The target was a dehydrogenase from Spartinivicinus, or possibly a single domain of it. The site was a mostly helical patch with adjoining loops, and the binder was a nanobody. All structures and binding effects described here were computed, not measured.

Target sequence: MSTTPSLEALFNQLANGIKQASSEVNQETLTNWINRCQELAECFKQGDEAAYQQGQDTVCQLINYWPQLTHLISRDLLWLLGGECLHFMPEEEIAVYQQLEELQASAEAANQSFDWQETKQLLNTQKTNSQVTTNKQFH

Starting nanobody: EVKLVESGGGLVQPGGSLRLSCAASGSVSSIIAMGWYRQTPGKQRDLVADIVKDGSTFYGDSVKGRFTISRDNTKNTVYLQMNSLKPEDTAVYYCYGLDKYLRAYWGQGTQVTVSS

Predicted structure:
């Protein structure tokens, strides 16, 4: 059983986050961004391959024009969109996601359950512990 | 890591002007946006202005036409020129920076008070 987030769900989550931010400031500009995210969620639900480029463009433009909303953009969304979104991810984070996908594939091949968020948390803890164990005093 | 240091706040009469400065130090090459938020007691921080790496600027609706954000890349410093100040501009003004991995950094805040 897999708990991998879908791009449909992640764009709906982003749209809902922007809606909650806009309820404090009634701005027509944010409505356009909400609509774009909802349209992308529907496109991904339907398997529209053109949605990847549109999703990448939308996320990158949101970062560029509304830096205060970037906390609403999940790291999973950046990874699953790929393309230009990957330049917002350091190499060590990309390596964690690559390992996460390898572990997911192994679990699926073995008909074992897989928890995306739990496994990601464990891999990040392992990376942090390795950095702490590797003393910074080497120069 | 990025460190932000603000200056330039103070007390000013309605219709007056102030110029805020925010100097960035540390890993400054990774910064993709810098800007200003403001906060009054009991309210959330509101965007005042930001400037992104390509020089594009964005302003909150209530300050558009009165405030100007600018950047000196050689000093890693952003400035907020505030003209035609009104009592409702009274707030703590925070500098922020956003790095290329979308981590946010905040200054300590500087008080701006517009009062007769």
């Amino acid at each position: 059983m897999s708990t991998t987030p879908s791009l449909e769900a992640l764009f709906n989550q982003l749209a809902n986050g922007i809606k909650q931010a806009s309820s404090e400031v009634n701005q027509e500009t944010l409505t356009n961004w909400i609509n774009r995210c909802q349209e992308l969620a529907e496109c991904f639900k339907q398997g529209d391959e053109a949605a990847y480029q549109q999703g990448q463009d939308t996320v990158c433009q949101l970062i560029n024009y509304w830096p205060q909303l970037t906390h609403l953009i999940s790291r999973d969304l950046l990874w699953l969109l790929g393309g230009e979104c990957l330049h917002f991810m350091p190499e060590e984070e990309i390596a964690v996601y690559q390992q996460l996908e390898e572990l997911q594939a192994s679990a699926e091949a073995a008909n074992q359950s897989f928890d995306w968020q739990e496994t990601k948390q464990l891999l990040n803890t392992q990376k942090t512990n390795s950095q702490v164990t590797t003393n910074k005093q080497f120069h | 890591e990025v460190k932000l240091v603000e200056s330039g706040g103070g007390l000013v009469q309605p219709g007056g002007s102030l110029r805020l400065s925010c100097a960035a130090s540390g890993s400054v090459s990774s910064i993709i946006a810098m800007g200003w938020y403001r906060q009054t007691p009991g309210k959330q921080r509101d965007l005042v202005a930001d400037i992104v790496k390509d020089g594009s600027t964005f302003y909150g609706d209530s300050v558009k036409g009165r405030f100007t954000i600018s950047r000196d890349n050689t000093k890693n410093t952003v400035y907020l020129q505030m003209n035609s100040l009104k009592p409702e501009d009274t707030a703590v003004y925070y500098c922020y920076g956003l790095d290329k991995y979308l981590r946010a950094y905040w200054g300590q805040g500087t008080q701006v008070t517009v009062s007769s």

Residues are numbered sequentially along each chain, without an antibody scheme. At the start, the nanobody's Ala33 in CDR1 and Leu98 in CDR3 rested on target Pro67, and Phe58 in CDR2 lay against target Tyr65. Framework residues Tyr37 and Leu47 met target Gln68, while Tyr101 and Leu102 in CDR3 covered the area around target Phe88. Each design was built from, and compared with, the best one so far, called the reference.

The first design was I32L/F58W. Ile32 in CDR1 had grazed target Ile63, and Phe58 had leaned on Tyr65. Incorporating the pair left predicted affinity about the same, so it was not kept. Leu32 brushed target Ile63 and Phe88, and Trp58 settled against Val25 and Trp66. The larger ring may simply have traded one contact surface for another.

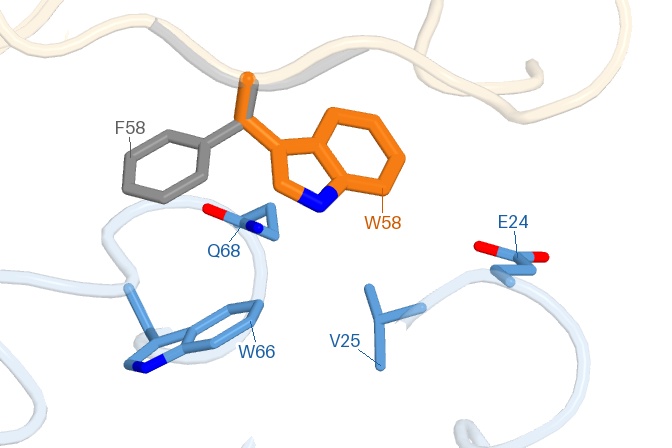
F58W near target Val25 and Trp66, with the old binder laid onto the new pose, the old side chain gray, the new one orange and target residues blue. Only one of the repeated predictions is pictured each time, with dashes for its possible hydrogen bonds; the description keeps to bonds found in a majority of the models.

I32L/L98Y again changed the residue grazing target Ile63, along with the leucine on Pro67. This binder was predicted to be looser than the reference. It could not be placed reliably on the target, so its contacts are unknown, though tyrosine may have been too bulky for the leucine's space.

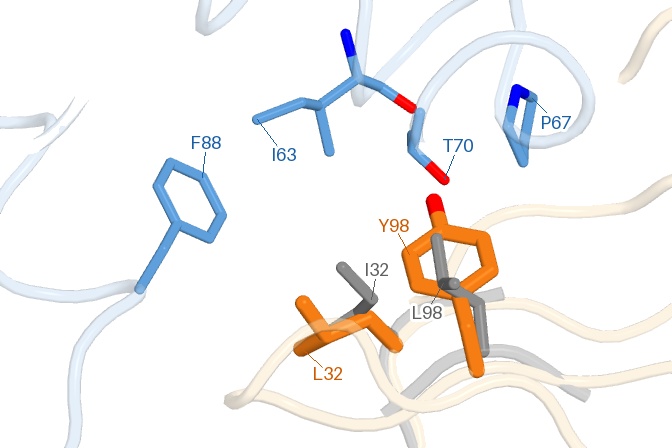
I32L/L98Y laid onto the earlier pose, near target Ile63, Pro67 and Thr70.

F58Y/Y101R altered the ring on target Tyr65 and replaced Tyr101, which had covered target Phe88, Met89 and Pro90 while its backbone hydrogen-bonded to Arg75. Here the mutations lowered predicted binding. No dependable complex emerged. Arginine may be a poor substitute for a ring on that hydrophobic surface, particularly near another positive charge.

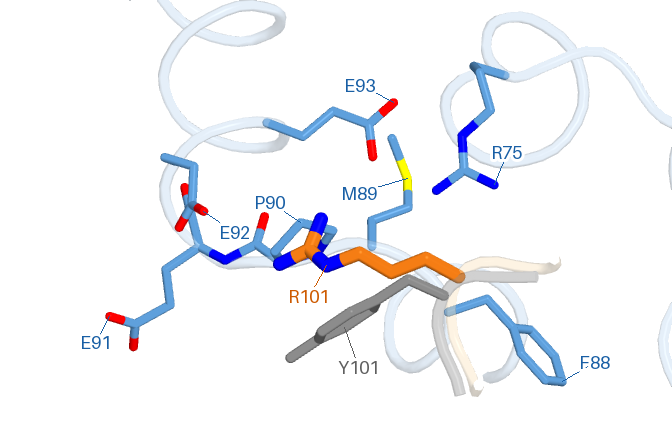
Y101R laid onto the earlier pose, near target Arg75, Phe88, Met89 and Pro90.

D50I/F58N changed two CDR2 residues: Asp50, which had only skimmed target Pro67 and Gln68, and Phe58 on Tyr65. Incorporating them greatly boosted predicted affinity, and this became the reference. Ile50 packed against target Gln68, and Asn58 hydrogen-bonded to the backbone of Tyr65. Removing a charge that is costly to bury plausibly helped, as might the new bond, but the two effects could not be separated.

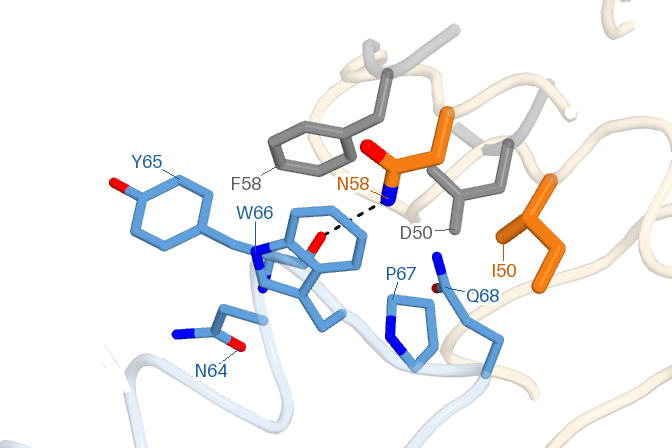
D50I/F58N beside target Tyr65, Pro67 and Gln68.

N58Y/L98I replaced that hydrogen-bonding asparagine and Leu98, which now sat on target Pro67 and Thr70. The variant was expected to bind far more loosely than the reference. Tyr58 still bonded to the target's Tyr65 backbone, but Ile98 hardly reached Pro67 and Thr70. Isoleucine branches closer to the backbone than leucine does, so a poorer fit may have contributed.

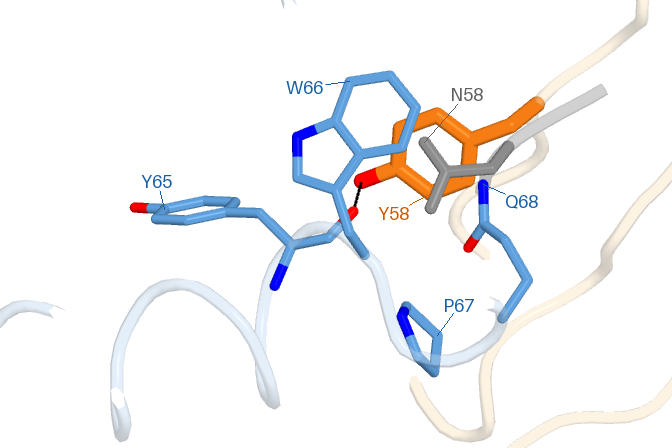
N58Y beside target Tyr65, Trp66, Pro67 and Gln68.

L98Y/L102N exchanged two CDR3 leucines, the first on target Pro67 and Thr70, the second on Ile63, Thr70 and Phe88. Here computed binding fell sharply. The binder's position was uncertain, but a polar amide at 102 would probably suit those largely greasy neighbors poorly, and Tyr98 may have added crowding.

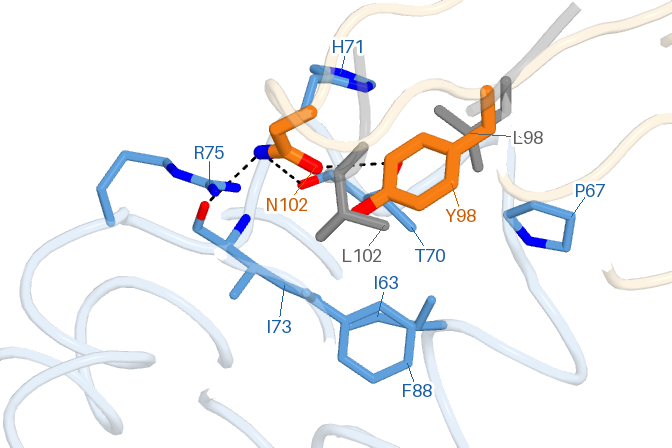
L98Y/L102N among target Ile63, Pro67, Thr70 and Phe88.

I50V/Y96M shortened the isoleucine on target Gln68 and replaced Tyr96 in CDR3, which had lightly touched Pro67 and Thr70. Incorporating both reduced predicted affinity. Val50 only grazed target Pro67 and Gln68, and Met96 made no lasting contact. Both side chains appeared to fill the interface less well than their predecessors.

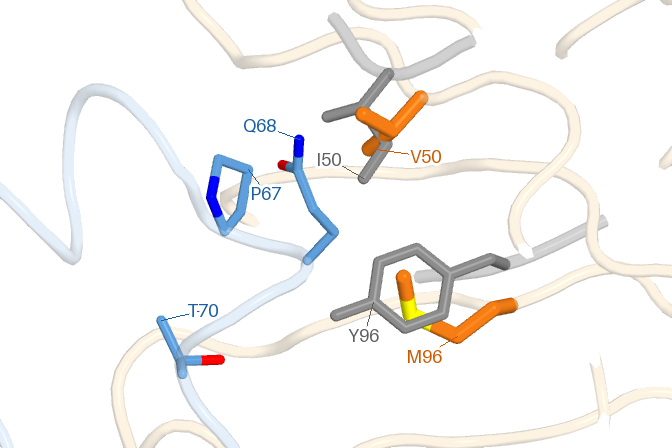
I50V/Y96M near target Pro67, Gln68 and Thr70.

I50D/Y101H returned aspartate to the position on target Gln68 and put histidine in place of the tyrosine over Phe88, Met89 and Pro90. The prediction was a much looser binder than the reference, with no trustworthy placement. Restoring the charge and installing a smaller, more polar ring could each have weakened hydrophobic packing.

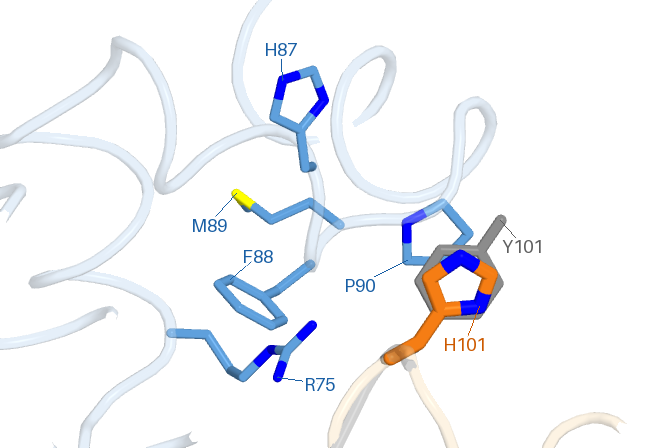
Y101H near target Arg75, Phe88, Met89 and Pro90.

L98Y/Y101H changed the leucine on target Pro67 and Thr70 together with the tyrosine spanning Phe88 to Pro90. Here predicted binding dropped steeply. No contacts could be assigned with confidence, although the result fitted the idea that position 98 had little room for a ring and 101 preferred a less polar one.

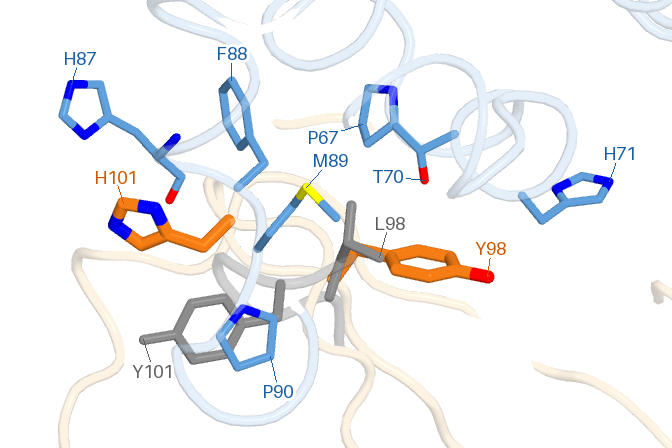
L98Y/Y101H with target Pro67, Thr70, Phe88 and Pro90.

A33S/Y101S put serines in place of the alanine on target Pro67 and the tyrosine over Phe88, Met89 and Pro90. Incorporating them greatly reduced computed affinity and left the binding geometry unresolved. Serine is probably too small to cover what the ring had covered, and a hydroxyl may also have been unwelcome against proline.

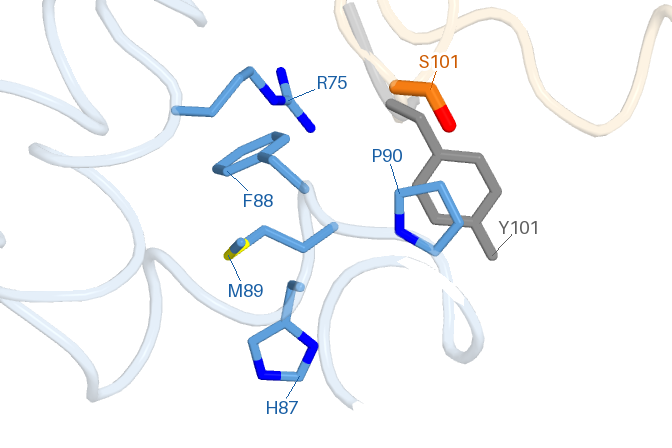
Y101S beside target Arg75, Phe88, Met89 and Pro90.

Y59P/Y101F changed Tyr59 in CDR2, which had no stable target contact, and removed the hydroxyl from the ring over Phe88, Met89 and Pro90. This binder was predicted to be tighter than the reference and took its place. Phe101 kept the same packing and the backbone hydrogen bond to target Arg75, while Pro59 also lacked a steady contact. The contacts therefore did not explain the gain. A less polar ring or a stiffer backbone at 59 might have been responsible.

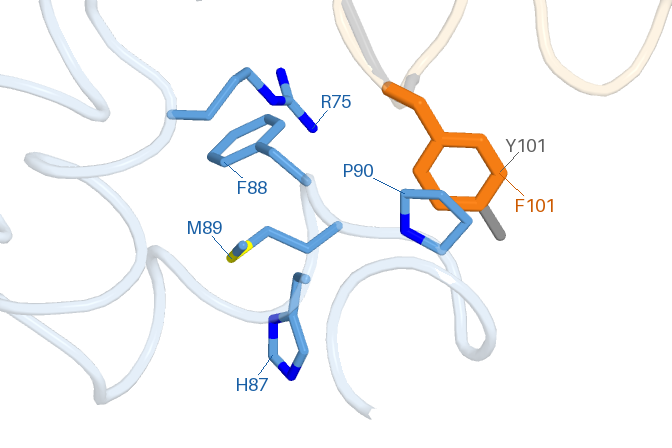
Y101F beside target Arg75, Phe88, Met89 and Pro90.

I50R/V52N replaced two hydrophobic CDR2 residues, Ile50 on target Gln68 and Val52 on Pro67. Here the mutations lowered predicted binding by a wide margin. There was no reliable structure to inspect, but a long, charged arginine would plausibly be hard to accommodate where isoleucine had packed.

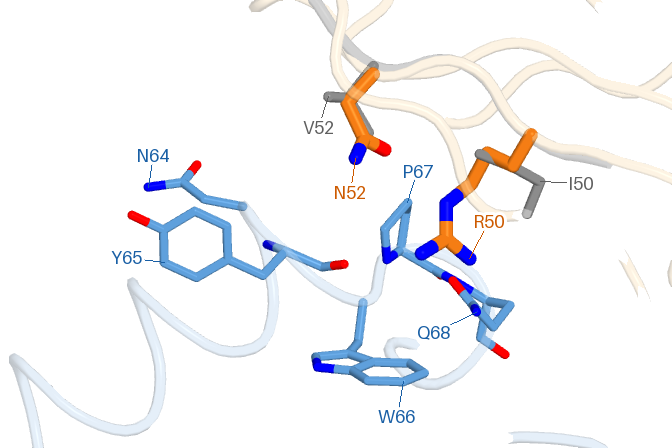
I50R/V52N laid onto the earlier pose, near target Asn64, Pro67 and Gln68.

L98T/L102R swapped the leucine on target Pro67 and Thr70 and the one on Ile63, Thr70 and Phe88. Incorporating the pair cut predicted affinity severely, and no convincing arrangement was found. A short polar residue and a charged one probably could not replace the leucines' nonpolar surface.

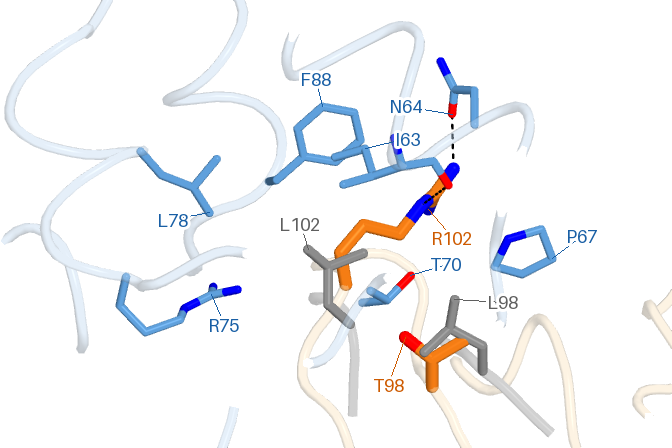
L98T/L102R among target Ile63, Pro67, Thr70 and Phe88.

V52N/S56F changed the valine on target Pro67 and Ser56, a CDR2 residue with no consistent contact. The modelled binder was tighter than the reference, and both mutations were carried forward. Asn52 hydrogen-bonded to the backbone and side chain of target Asn64, Phe56 lay against Tyr65, and the nanobody's Ile50 now reached Pro67 as well. Either mutation could have supplied the gain. The result also suggested that arginine had been the main problem in I50R/V52N.

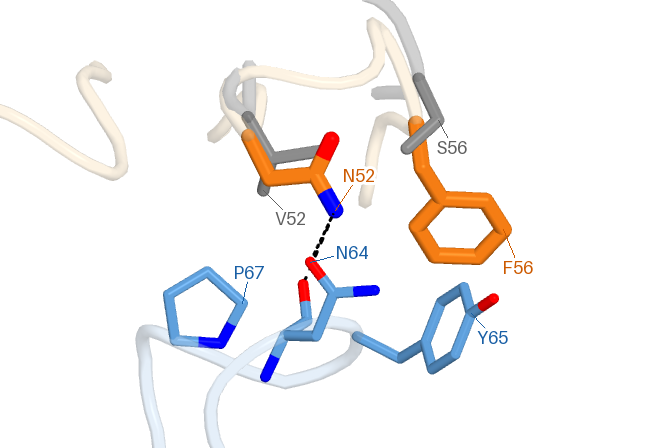
V52N/S56F beside target Asn64, Tyr65 and Pro67.

I50F/R103S enlarged the isoleucine on target Pro67 and Gln68 and replaced Arg103 in CDR3, which had no regular partner on the target. Here computed binding declined. Phe50 rested on target Tyr65 and Pro67, and the nanobody's Tyr96 gained a hydrogen bond to the Pro67 backbone, but Asn58 lost its bond to Tyr65. The larger ring may have nudged CDR2 out of alignment.

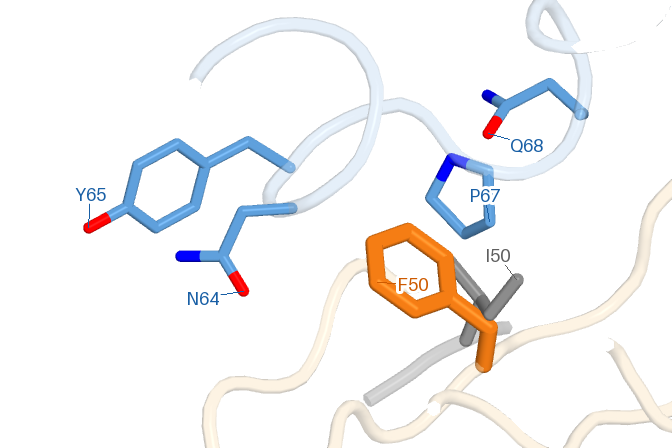
I50F near target Tyr65, Pro67 and Gln68.

A33G/L102N removed the methyl group on target Pro67 and replaced the leucine on Ile63, Thr70 and Phe88. Incorporating these mutations strongly reduced predicted affinity. The binder could not be positioned with confidence, but both changes plausibly took away hydrophobic packing.

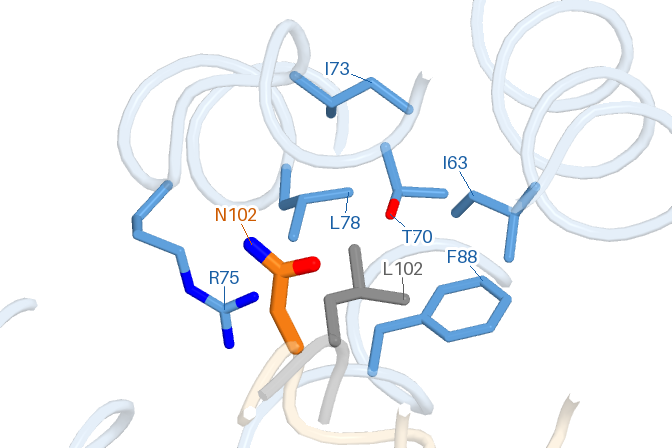
L102N laid onto the earlier pose, near target Ile63, Thr70 and Phe88.

The best design overall was D50I/V52N/S56F/F58N/Y59P/Y101F. It was predicted to bind far better than the starting nanobody, and its interface was modelled with confidence.

Final nanobody: EVKLVESGGGLVQPGGSLRLSCAASGSVSSIIAMGWYRQTPGKQRDLVAIINKDGFTNPGDSVKGRFTISRDNTKNTVYLQMNSLKPEDTAVYYCYGLDKFLRAYWGQGTQVTVSS

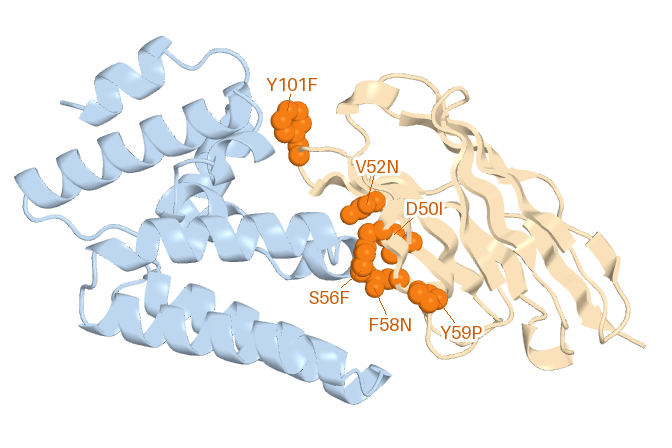
The whole final complex, with the target pale blue, the binder pale orange and side chains that differ from the start as orange spheres.

For this target, the predictions favored a hydrophobic center with hydrogen bonds alongside it. Around target Pro67, Gln68 and Thr70, that meant a small Ala33 and the aliphatic Leu47, Ile50 and Leu98 on the binder. Binder Leu102 bridged target Ile63, Thr70 and Phe88, while an aromatic ring at 101, phenylalanine in the best design, covered Phe88 to Pro90 with its backbone bonded to Arg75. In CDR2, the favored combination was asparagines at 52 and 58, bonding to target Asn64 and the Tyr65 backbone, plus a ring at 56 against Tyr65.

The predictions disfavored designs with a charge or a change of size at binder position 50, a different shape at 98, small or more polar residues at 101, or polar and charged ones at 102. Because mutations always came in pairs, each of these single-position preferences remains an inference.